# Fitting a minibinder to the helix and strand of a nucleotidyltransferase

A cysteine lay in the middle of the binding site on this target, a nucleotidyltransferase from Acidobacteriota. It projected from a helix, beside a strand whose backbone was available for pairing. All structures and outcomes described here were computed predictions, plausible but never checked by experiment.

Target sequence: MVELARDFDEFFSCLTAHNVEFVIVGAYALAFHGVPRFTGDIDVLIRPNRILQMGVEPVQIHVISSVSGVTWDEAWEGRKVGPWGDHELPFIGRREFIRNKRASGRLKDLADIEALGDDDPASD

Starting binder, 87 residues: SIKEEENLSVEEVKEVLEEAKGKGRIFLWVRRSKGKNTVVLDVPKDNGRYEPHLKVKFKDDKELDEIVDYAKKVFGKKLLIIYDYPQ

Here is the predicted structure of the unmutated complex.
């Protein structure tokens, strides 16, 4: 975990130093919204027509250019900035997260929605 | 050494990549454009800022791919690549 945290720290330091636009999605965004999940991988959404890649596998950072049900513009405009260690990083907003999971429609995605509560991060 | 040159050969670029080995995490900006493929290699300075170490252009996608593959070999997990496609 400490070594993984350092790799993530270096990755995000590079992104912010170069003003790269990105939004954290997936399990770490779920955790940001209050439903912790163990995961070894972080999912990062970037603008279409940009591919961000680390040089050697295995890499636990997954960079994607699209997610179901949410456009890049929607994810970017709805992003919520929050702490990650000493960083302030953008996470997909709660509404956009739910849209993405509903559009994907897998059983585990629907379970994530139920864990969040449909309409409010503070809801039961 | 820091170089901003437009017309290096693939072999010259590989030599510059080797010179940057061990400088920490390396940032590679790759722009694919019709006839104007550009690679910028950024290296970290002691103050945490990045500066250009290499800027090259070449017209062949095969040469671009060879340079990127070589950079992955030289820098390993210390390499961060951004592919940037123009509108």
């Amino acid at each position: 975990m400490v070594e993984l945290a350092r790799d993530f720290d270096e990755f995000f330091s590079c992104l912010t130093a170069h003003n790269v636009e990105f939004v954290i999605v997936g399990a770490y965004a779920l955790a940001f919204h209050g439903v912790p999940r163990f995961t070894g991988d972080i999912d990062v959404l970037i603008r279409p027509n940009r591919i961000l890649q680390m040089g050697v596998e295995p890499v636990q950072i997954h960079v994607i250019s699209s997610v179901s049900g949410v456009t890049w513009d929607e994810a970017w405009e709805g992003r919520k900035v929050g702490p990650w260690g000493d960083h302030e990083l953008p996470f997909i907003g709660r509404r956009e997260f739910i849209r993405n999971k509903r559009a994907s429609g897998r059983l585990k995605d629907l379970a994530d929605i139920e864990a969040l509560g449909d309409d409010d991060p503070a809801s039961d | 050494s820091i170089k901003e040159e437009e017309n290096l050969s693939v072999e010259e670029v590989k030599e510059v990549l080797e010179e940057a080995k061990g400088k920490g995490r390396i940032f590679l900006w790759v722009r694919r454009s019709k006839g104007k493929n550009t690679v910028v290699l950024d290296v970290p300075k002691d103050n945490g800022r990045y500066e250009p170490h290499l800027k090259v252009k070449f017209k062949d996608d095969k040469e671009l791919d060879e340079i990127v593959d070589y950079a992955k070999k030289v820098f390993g997990k210390k390499l961060l690549i951004i592919y940037d496609y123009p509108q």

The binder's fourth strand ran along the target's strand, with binder L79, I81 and Y83 making backbone hydrogen bonds to target G55, Q53 and I51, respectively. Binder R25, Y50 and L80 surrounded the target's cysteine, C14, while binder F27 and D42 rested against target H18. Salt bridges joined binder R25 and K78 to target E10, and binder D84 to target R50.

Each mutant was compared with the parent sequence, meaning the best design up to that point. All changes were in the binder.

## The rim of the interface

The mutant D42Q/K77M/Y85F was less likely to bind, by the model. In the parent sequence, D42 had leaned on target H18, K77 had grazed target V56, and Y85 had touched target I51 while bonding through its backbone to target N49. The changes removed two charges and a hydroxyl, but the mutant could not be placed reliably, and no single change could be blamed.

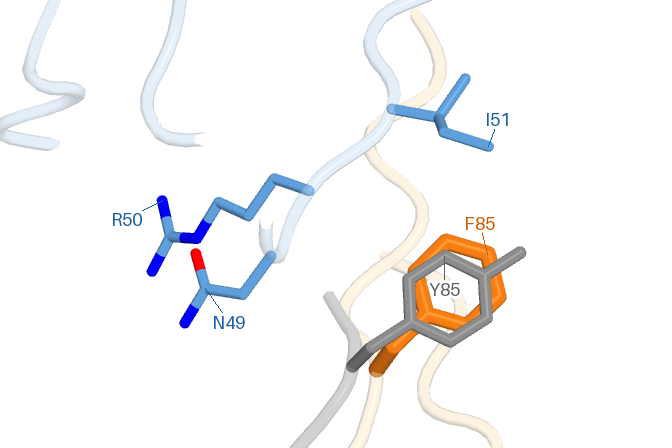
Y85F near target N49, R50 and I51, with the old side chain gray, the new one orange and target residues blue. In every panel, a dashed line is a polar contact in that particular model; the text goes by what most predictions agree on, which may be fewer bonds.

K72R was predicted to be harmless but no improvement, and was not kept. The lysine, on the binder's second helix, had rested against target G55. Arginine preserved the charge and hydrogen-bonded to that glycine's backbone, while binder I81 lost its packing against target Q53. Gain and loss may have cancelled.

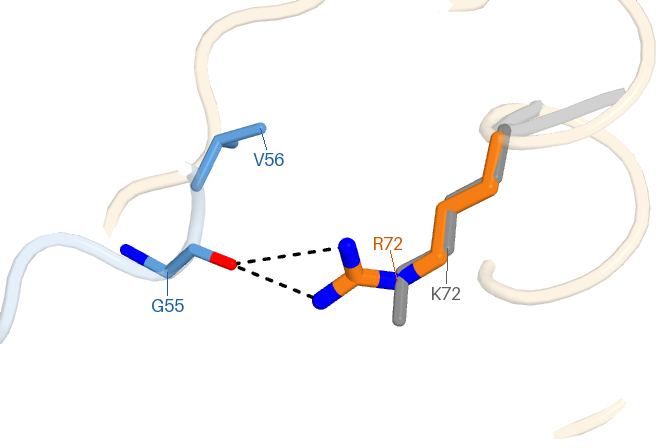
K72R near target G55 and V56, with the old binder overlaid on the new pose.

## Where the binder's sheet met the target's helix and strand

Together, R25F/F27Q/I82F were predicted to diminish binding. They removed the loop arginine that paired with target E10, made a polar residue of the first-strand ring beside target H18, and enlarged the fourth-strand side chain facing target V20 and L52. No dependable arrangement emerged to show which mattered.

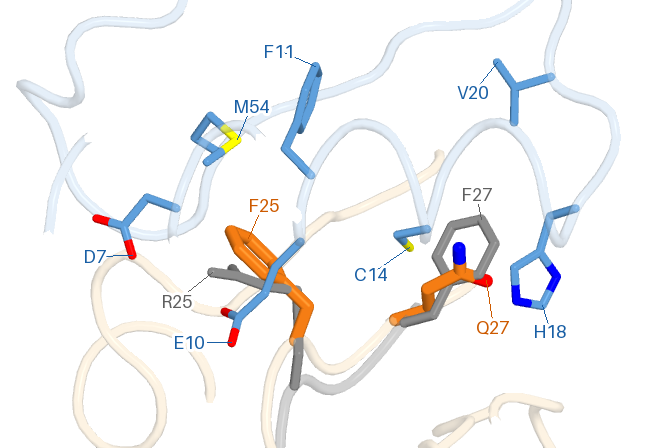
R25F and F27Q with target residues including E10, C14 and H18.

I82F alone was predicted to boost binding, and this mutant became the parent sequence. Phenylalanine retained isoleucine's contacts with target V20 and L52 and also reached target R50. Binder F27 gained a contact with target V20, although binder Y85 lost its packing on target I51. The broader ring probably filled this largely nonpolar patch better. The previous mutant's trouble therefore seemed to involve its other changes.

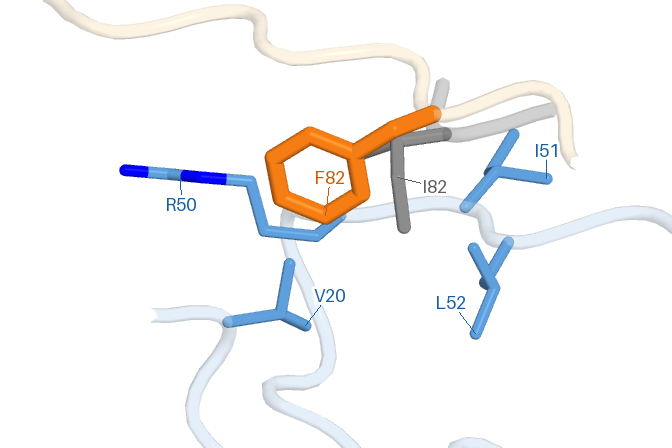
I82F among target V20, R50, I51 and L52.

The model made F27L/I81L/F82P far less likely to bind and gave it no trustworthy position. F27 had covered target C14, H18 and V20, I81 had paired with target Q53, and F82 had lain against target V20, R50 and L52. Proline lacks a backbone NH and fits poorly within strands, making it a reasonable suspect, though it was not tested alone.

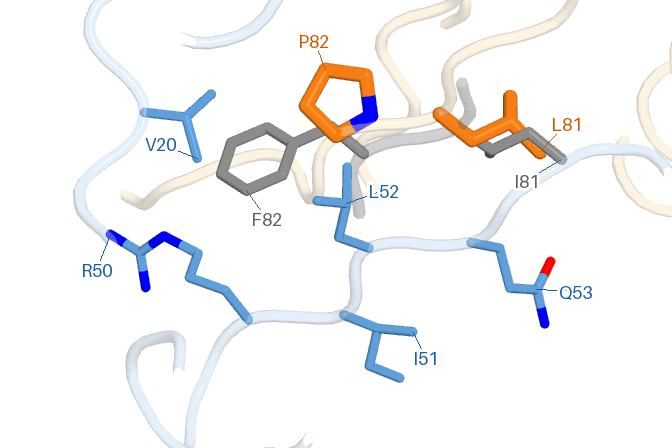
F82P and I81L overlaid on the earlier pose, near target V20 and R50 through Q53.

F27Y was predicted to be harmful. The binder adopted a different pose, in which the ring left target H18 and V20, lay against target E10, F11 and C14, and hydrogen-bonded to the backbone of F11. Tyrosine adds only a hydroxyl, so the original niche may have lacked room or a partner for that group.

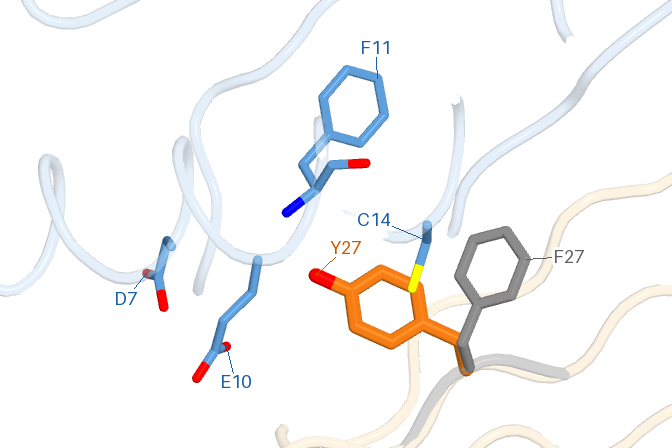
F27Y near target D7, E10, F11 and C14, with the old binder overlaid on the new pose.

With L80R, predicted binding diminished. Leucine had extended from the fourth strand into a hydrophobic cluster of target F11, C14 and M54. In the mutant the binder sat differently, and arginine only brushed target V56. The cost of burying a charge among those nonpolar side chains was a likely cause.

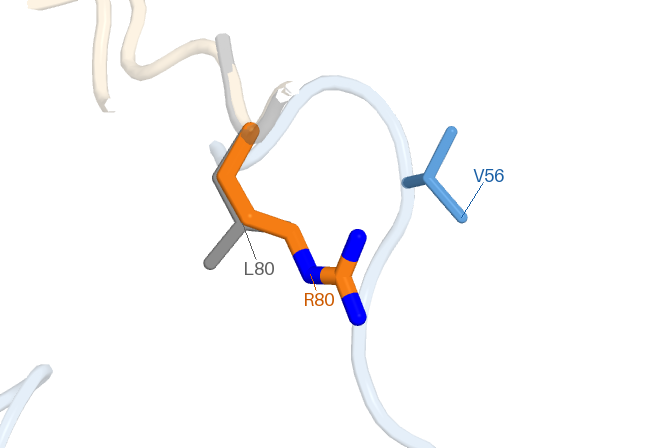
L80R near target V56, with the old binder superimposed on the new pose.

F27H/F82Y/D84R was predicted to be very harmful. Both rings that had touched target V20 became more polar, and the aspartate paired with target R50 became a positive residue that could repel it. Any of these might have contributed, but the model produced no reliable complex to inspect.

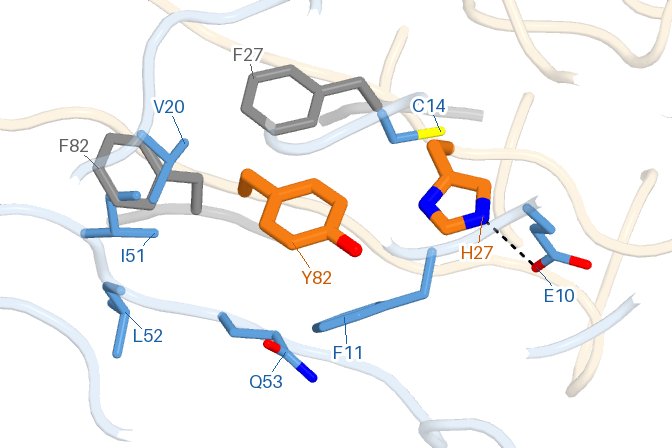
F82Y and F27H with target residues including C14, V20 and L52.

## Around the cysteine

R25K left the binder less likely to bind, by the model. Arginine had both paired with target E10 and touched target C14. Lysine formed salt bridges with target D7 and E10, but in a different pose and without the cysteine contact. Positive charge alone was apparently insufficient at this loop position.

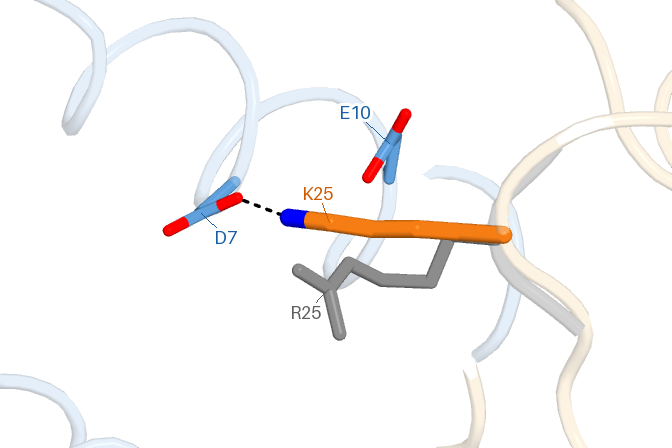
R25K near target D7 and E10, with the old binder overlaid on the new pose.

R25Y/L80I/D84E was predicted to be helpful, and all three changes were carried forward. Tyrosine gave up the salt bridge and lay against target E10, F11 and C14. Isoleucine kept target F11 and C14 while exchanging M54 for L15 and L52. Glutamate preserved the pairing with target R50, and binder Q87 gained a hydrogen bond to target N49. Better nonpolar coverage of the helix may have helped, but this comparison could not assign the credit.

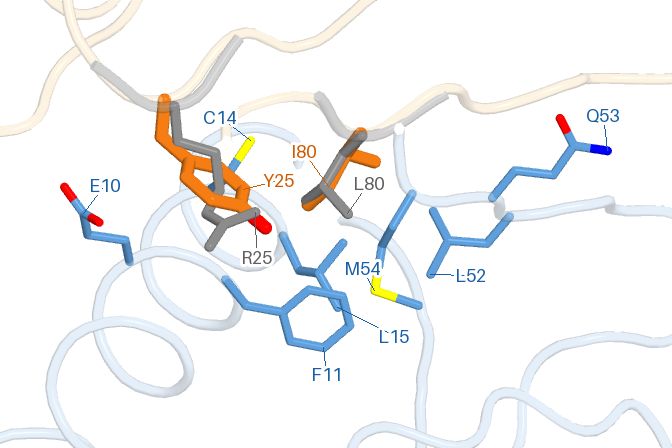
L80I and R25Y with target residues including E10, F11, C14, L15 and L52.

In this new parent sequence, F27Y was predicted to diminish binding sharply. Again the pose differed and the ring abandoned target H18 and V20, now touching target F11 and C14. A similar response in two backgrounds strengthened the inference that a hydroxyl did not suit this position.

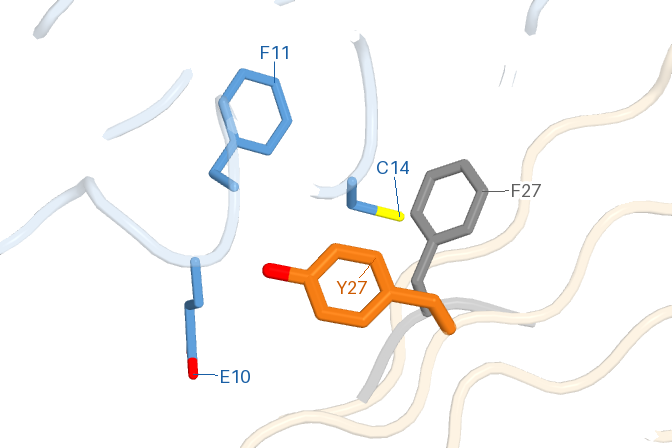
F27Y near target E10, F11 and C14, with the old binder superimposed on the new pose.

## The pairing strand and its flanking loops

K77R was about as likely to bind as the parent sequence, by the model, and was not adopted. Lysine, in the loop before the fourth strand, had paired with target D7 and touched target V56. Arginine did both and added a salt bridge to target E3. Such bridges often add little when water competes for the charges, which may have applied here.

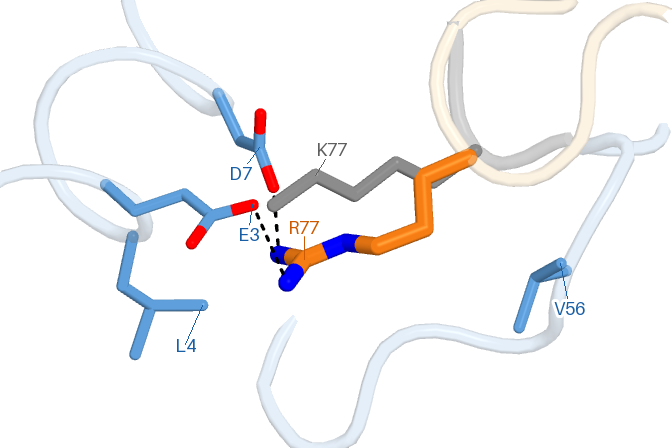
K77R with target E3, L4, D7 and V56.

Next door, K78I was predicted to be strongly harmful. Lysine's salt bridge to target E10 vanished and the binder slid. I78 took over the backbone bond to target G55 from binder L79, which moved onto target F11 and C14. Binder K77 now paired with target E10, and binder K72 lost touch with target G55. K78 may thus have helped hold the strands in register.

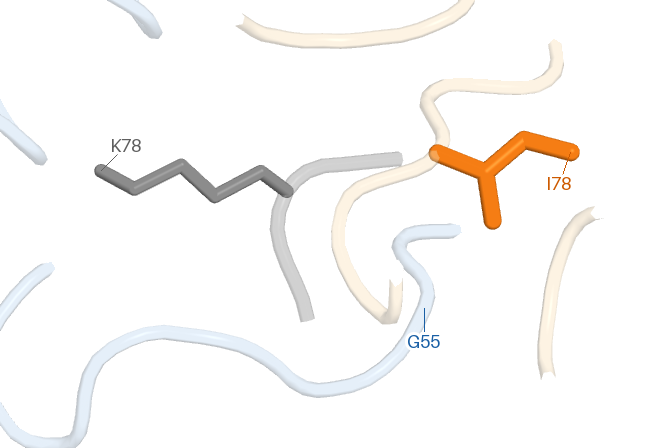
K78I beside target G55, with the old binder overlaid on the new pose.

The reversion I80L was predicted to be harmless, with no clear gain, so isoleucine stayed. Leucine kept the contacts with target F11, C14, L15 and L52 and added target M54. The cluster seemed to accept either branched hydrocarbon, in contrast to arginine.

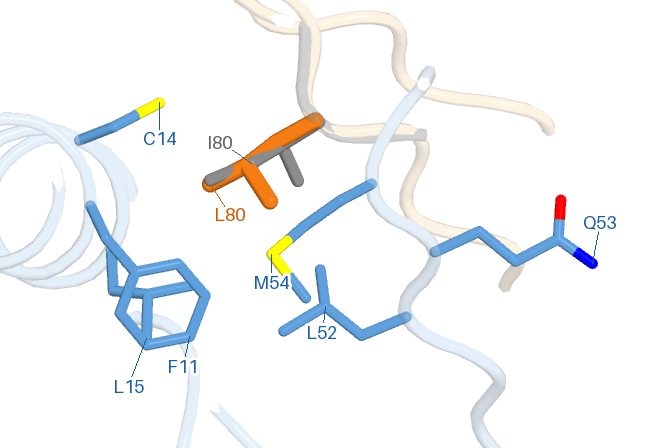
I80L with target residues including F11, C14, L15, L52 and M54.

Y85F made little difference to predicted binding and was not retained. In the loop after the strand, either ring rested on target I51, suggesting that this hydroxyl was dispensable.

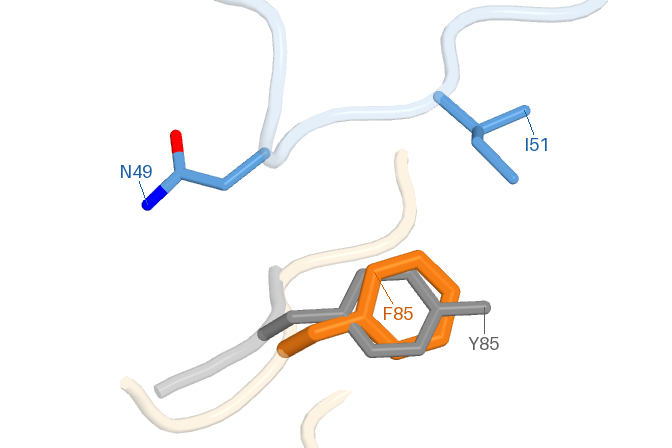
Y85F beside target N49 and I51.

## The helix face and the neighbouring strand

Y25L/I80L/E84D was more likely to bind, by the model, and became the parent sequence. L25 touched target E10 and C14 but lacked tyrosine's reach to F11. L80 met target F11, C14 and M54, giving up L15 and L52. D84 kept the salt bridge to target R50, while binder Q87 lost the hydrogen bond it had gained to target N49.

These contacts did not readily explain the gain, but the sequence history helped. With positions 80 and 84 restored, this mutant differed from the earlier I82F parent sequence only by R25L. Leucine therefore accounted for the net predicted improvement between them, perhaps by covering target C14 with a compact, nonpolar side chain.

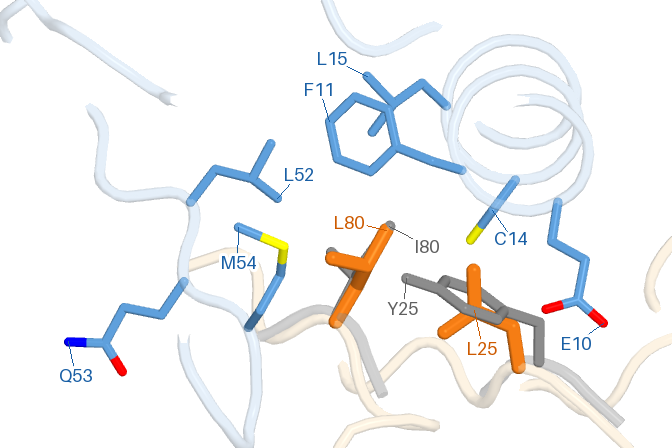
I80L and Y25L with target residues including E10, F11, C14 and M54.

L25F was predicted to diminish binding greatly. The ring added target F11 to leucine's contacts, binder L80 gained target L15 and L52, and binder Y85 gained target I51. However, binder F27 and F82 both lost target V20, and binder D42 lost target H18. The ring may have eased the binder away from that end of the site. Size alone was no full explanation, since tyrosine had been accommodated here alongside I80 and E84.

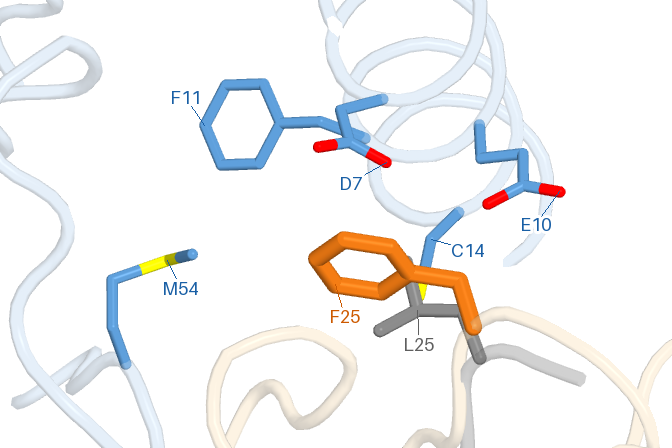
L25F with target D7, E10, F11, C14 and M54.

By the model, G48H/Y50L/G76H was much less likely to bind. Y50, on the third strand, had spanned target C14, A17 and H18, whereas leucine met target E10 and C14 in a shifted pose. Both loop glycines had only skimmed the target. H48 now hydrogen-bonded to target R6, and H76 hardly reached target V56.

Binder L25 exchanged target C14 for F11, binder F27 lost target V20, and binder K77 lost its bridge to target D7. New contacts, including binder W29 against target H18, evidently did not compensate. Loss of the ring or of the glycines' flexibility could have been responsible.

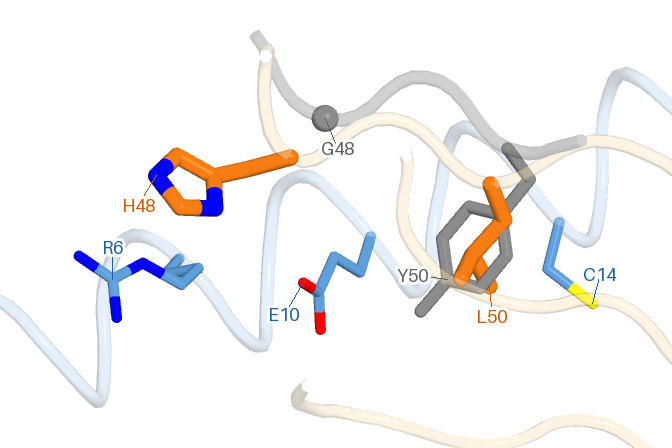
Y50L and G48H near target R6, E10 and C14, with the old binder overlaid on the new pose.

L79F/L80Q/I81H was predicted to be severely harmful, and no credible bound structure emerged. L79 and I81 had made backbone bonds to target G55 and Q53, with L80 between them reaching into the hydrophobic cluster. A poor fit for polar glutamine would agree with the L80R result, though the neighbouring changes might also have disturbed the pairing.

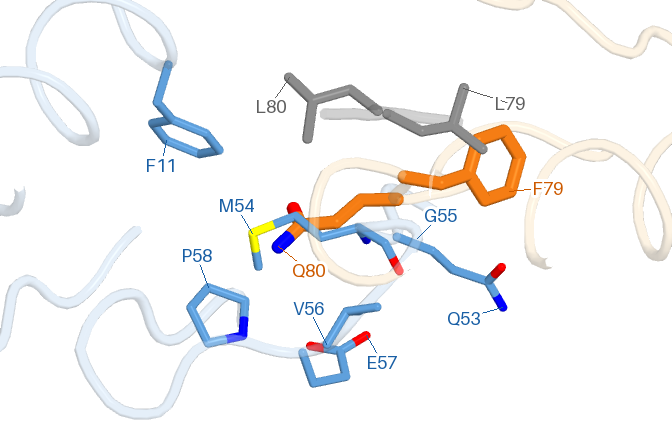
L80Q and L79F overlaid on the earlier pose, near target residues including F11, Q53, M54 and G55.

## The whole interface

The best design overall came from the Y25L/I80L/E84D mutant. It differed from the start only by R25L/I82F, yet the model found it far more likely to bind and placed its interface with confidence.

Final sequence: SIKEEENLSVEEVKEVLEEAKGKGLIFLWVRRSKGKNTVVLDVPKDNGRYEPHLKVKFKDDKELDEIVDYAKKVFGKKLLIFYDYPQ

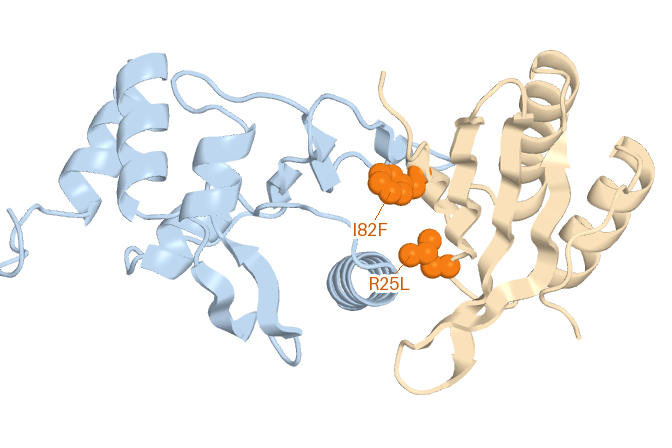
The final complex, with the target pale blue, the binder pale orange and the R25L and I82F side chains as orange spheres.

The predictions favored a binder that paired its backbone with target G55, Q53 and I51 through positions 79, 81 and 83, then covered the adjoining surface with well-fitted hydrophobic side chains. That meant leucine at 25 against target C14, leucine or isoleucine at 80 against target F11 and C14, and phenylalanines at 27 and 82 around target V20. At the edges, they favored lysine at 78 opposite target E10. The best designs also kept an acid at 84 opposite target R50 and tyrosine at 50 over the target's helix, though neither was tested alone. Binder positions 72, 77 and 85 tolerated conservative changes.

The predictions disfavored tyrosine at 27, lysine or phenylalanine at 25, arginine at 80 and isoleucine at 78, and, less certainly, proline or polar replacements within the pairing strand. Added contacts counted for little when the binder slipped out of register or let go of target H18 and V20.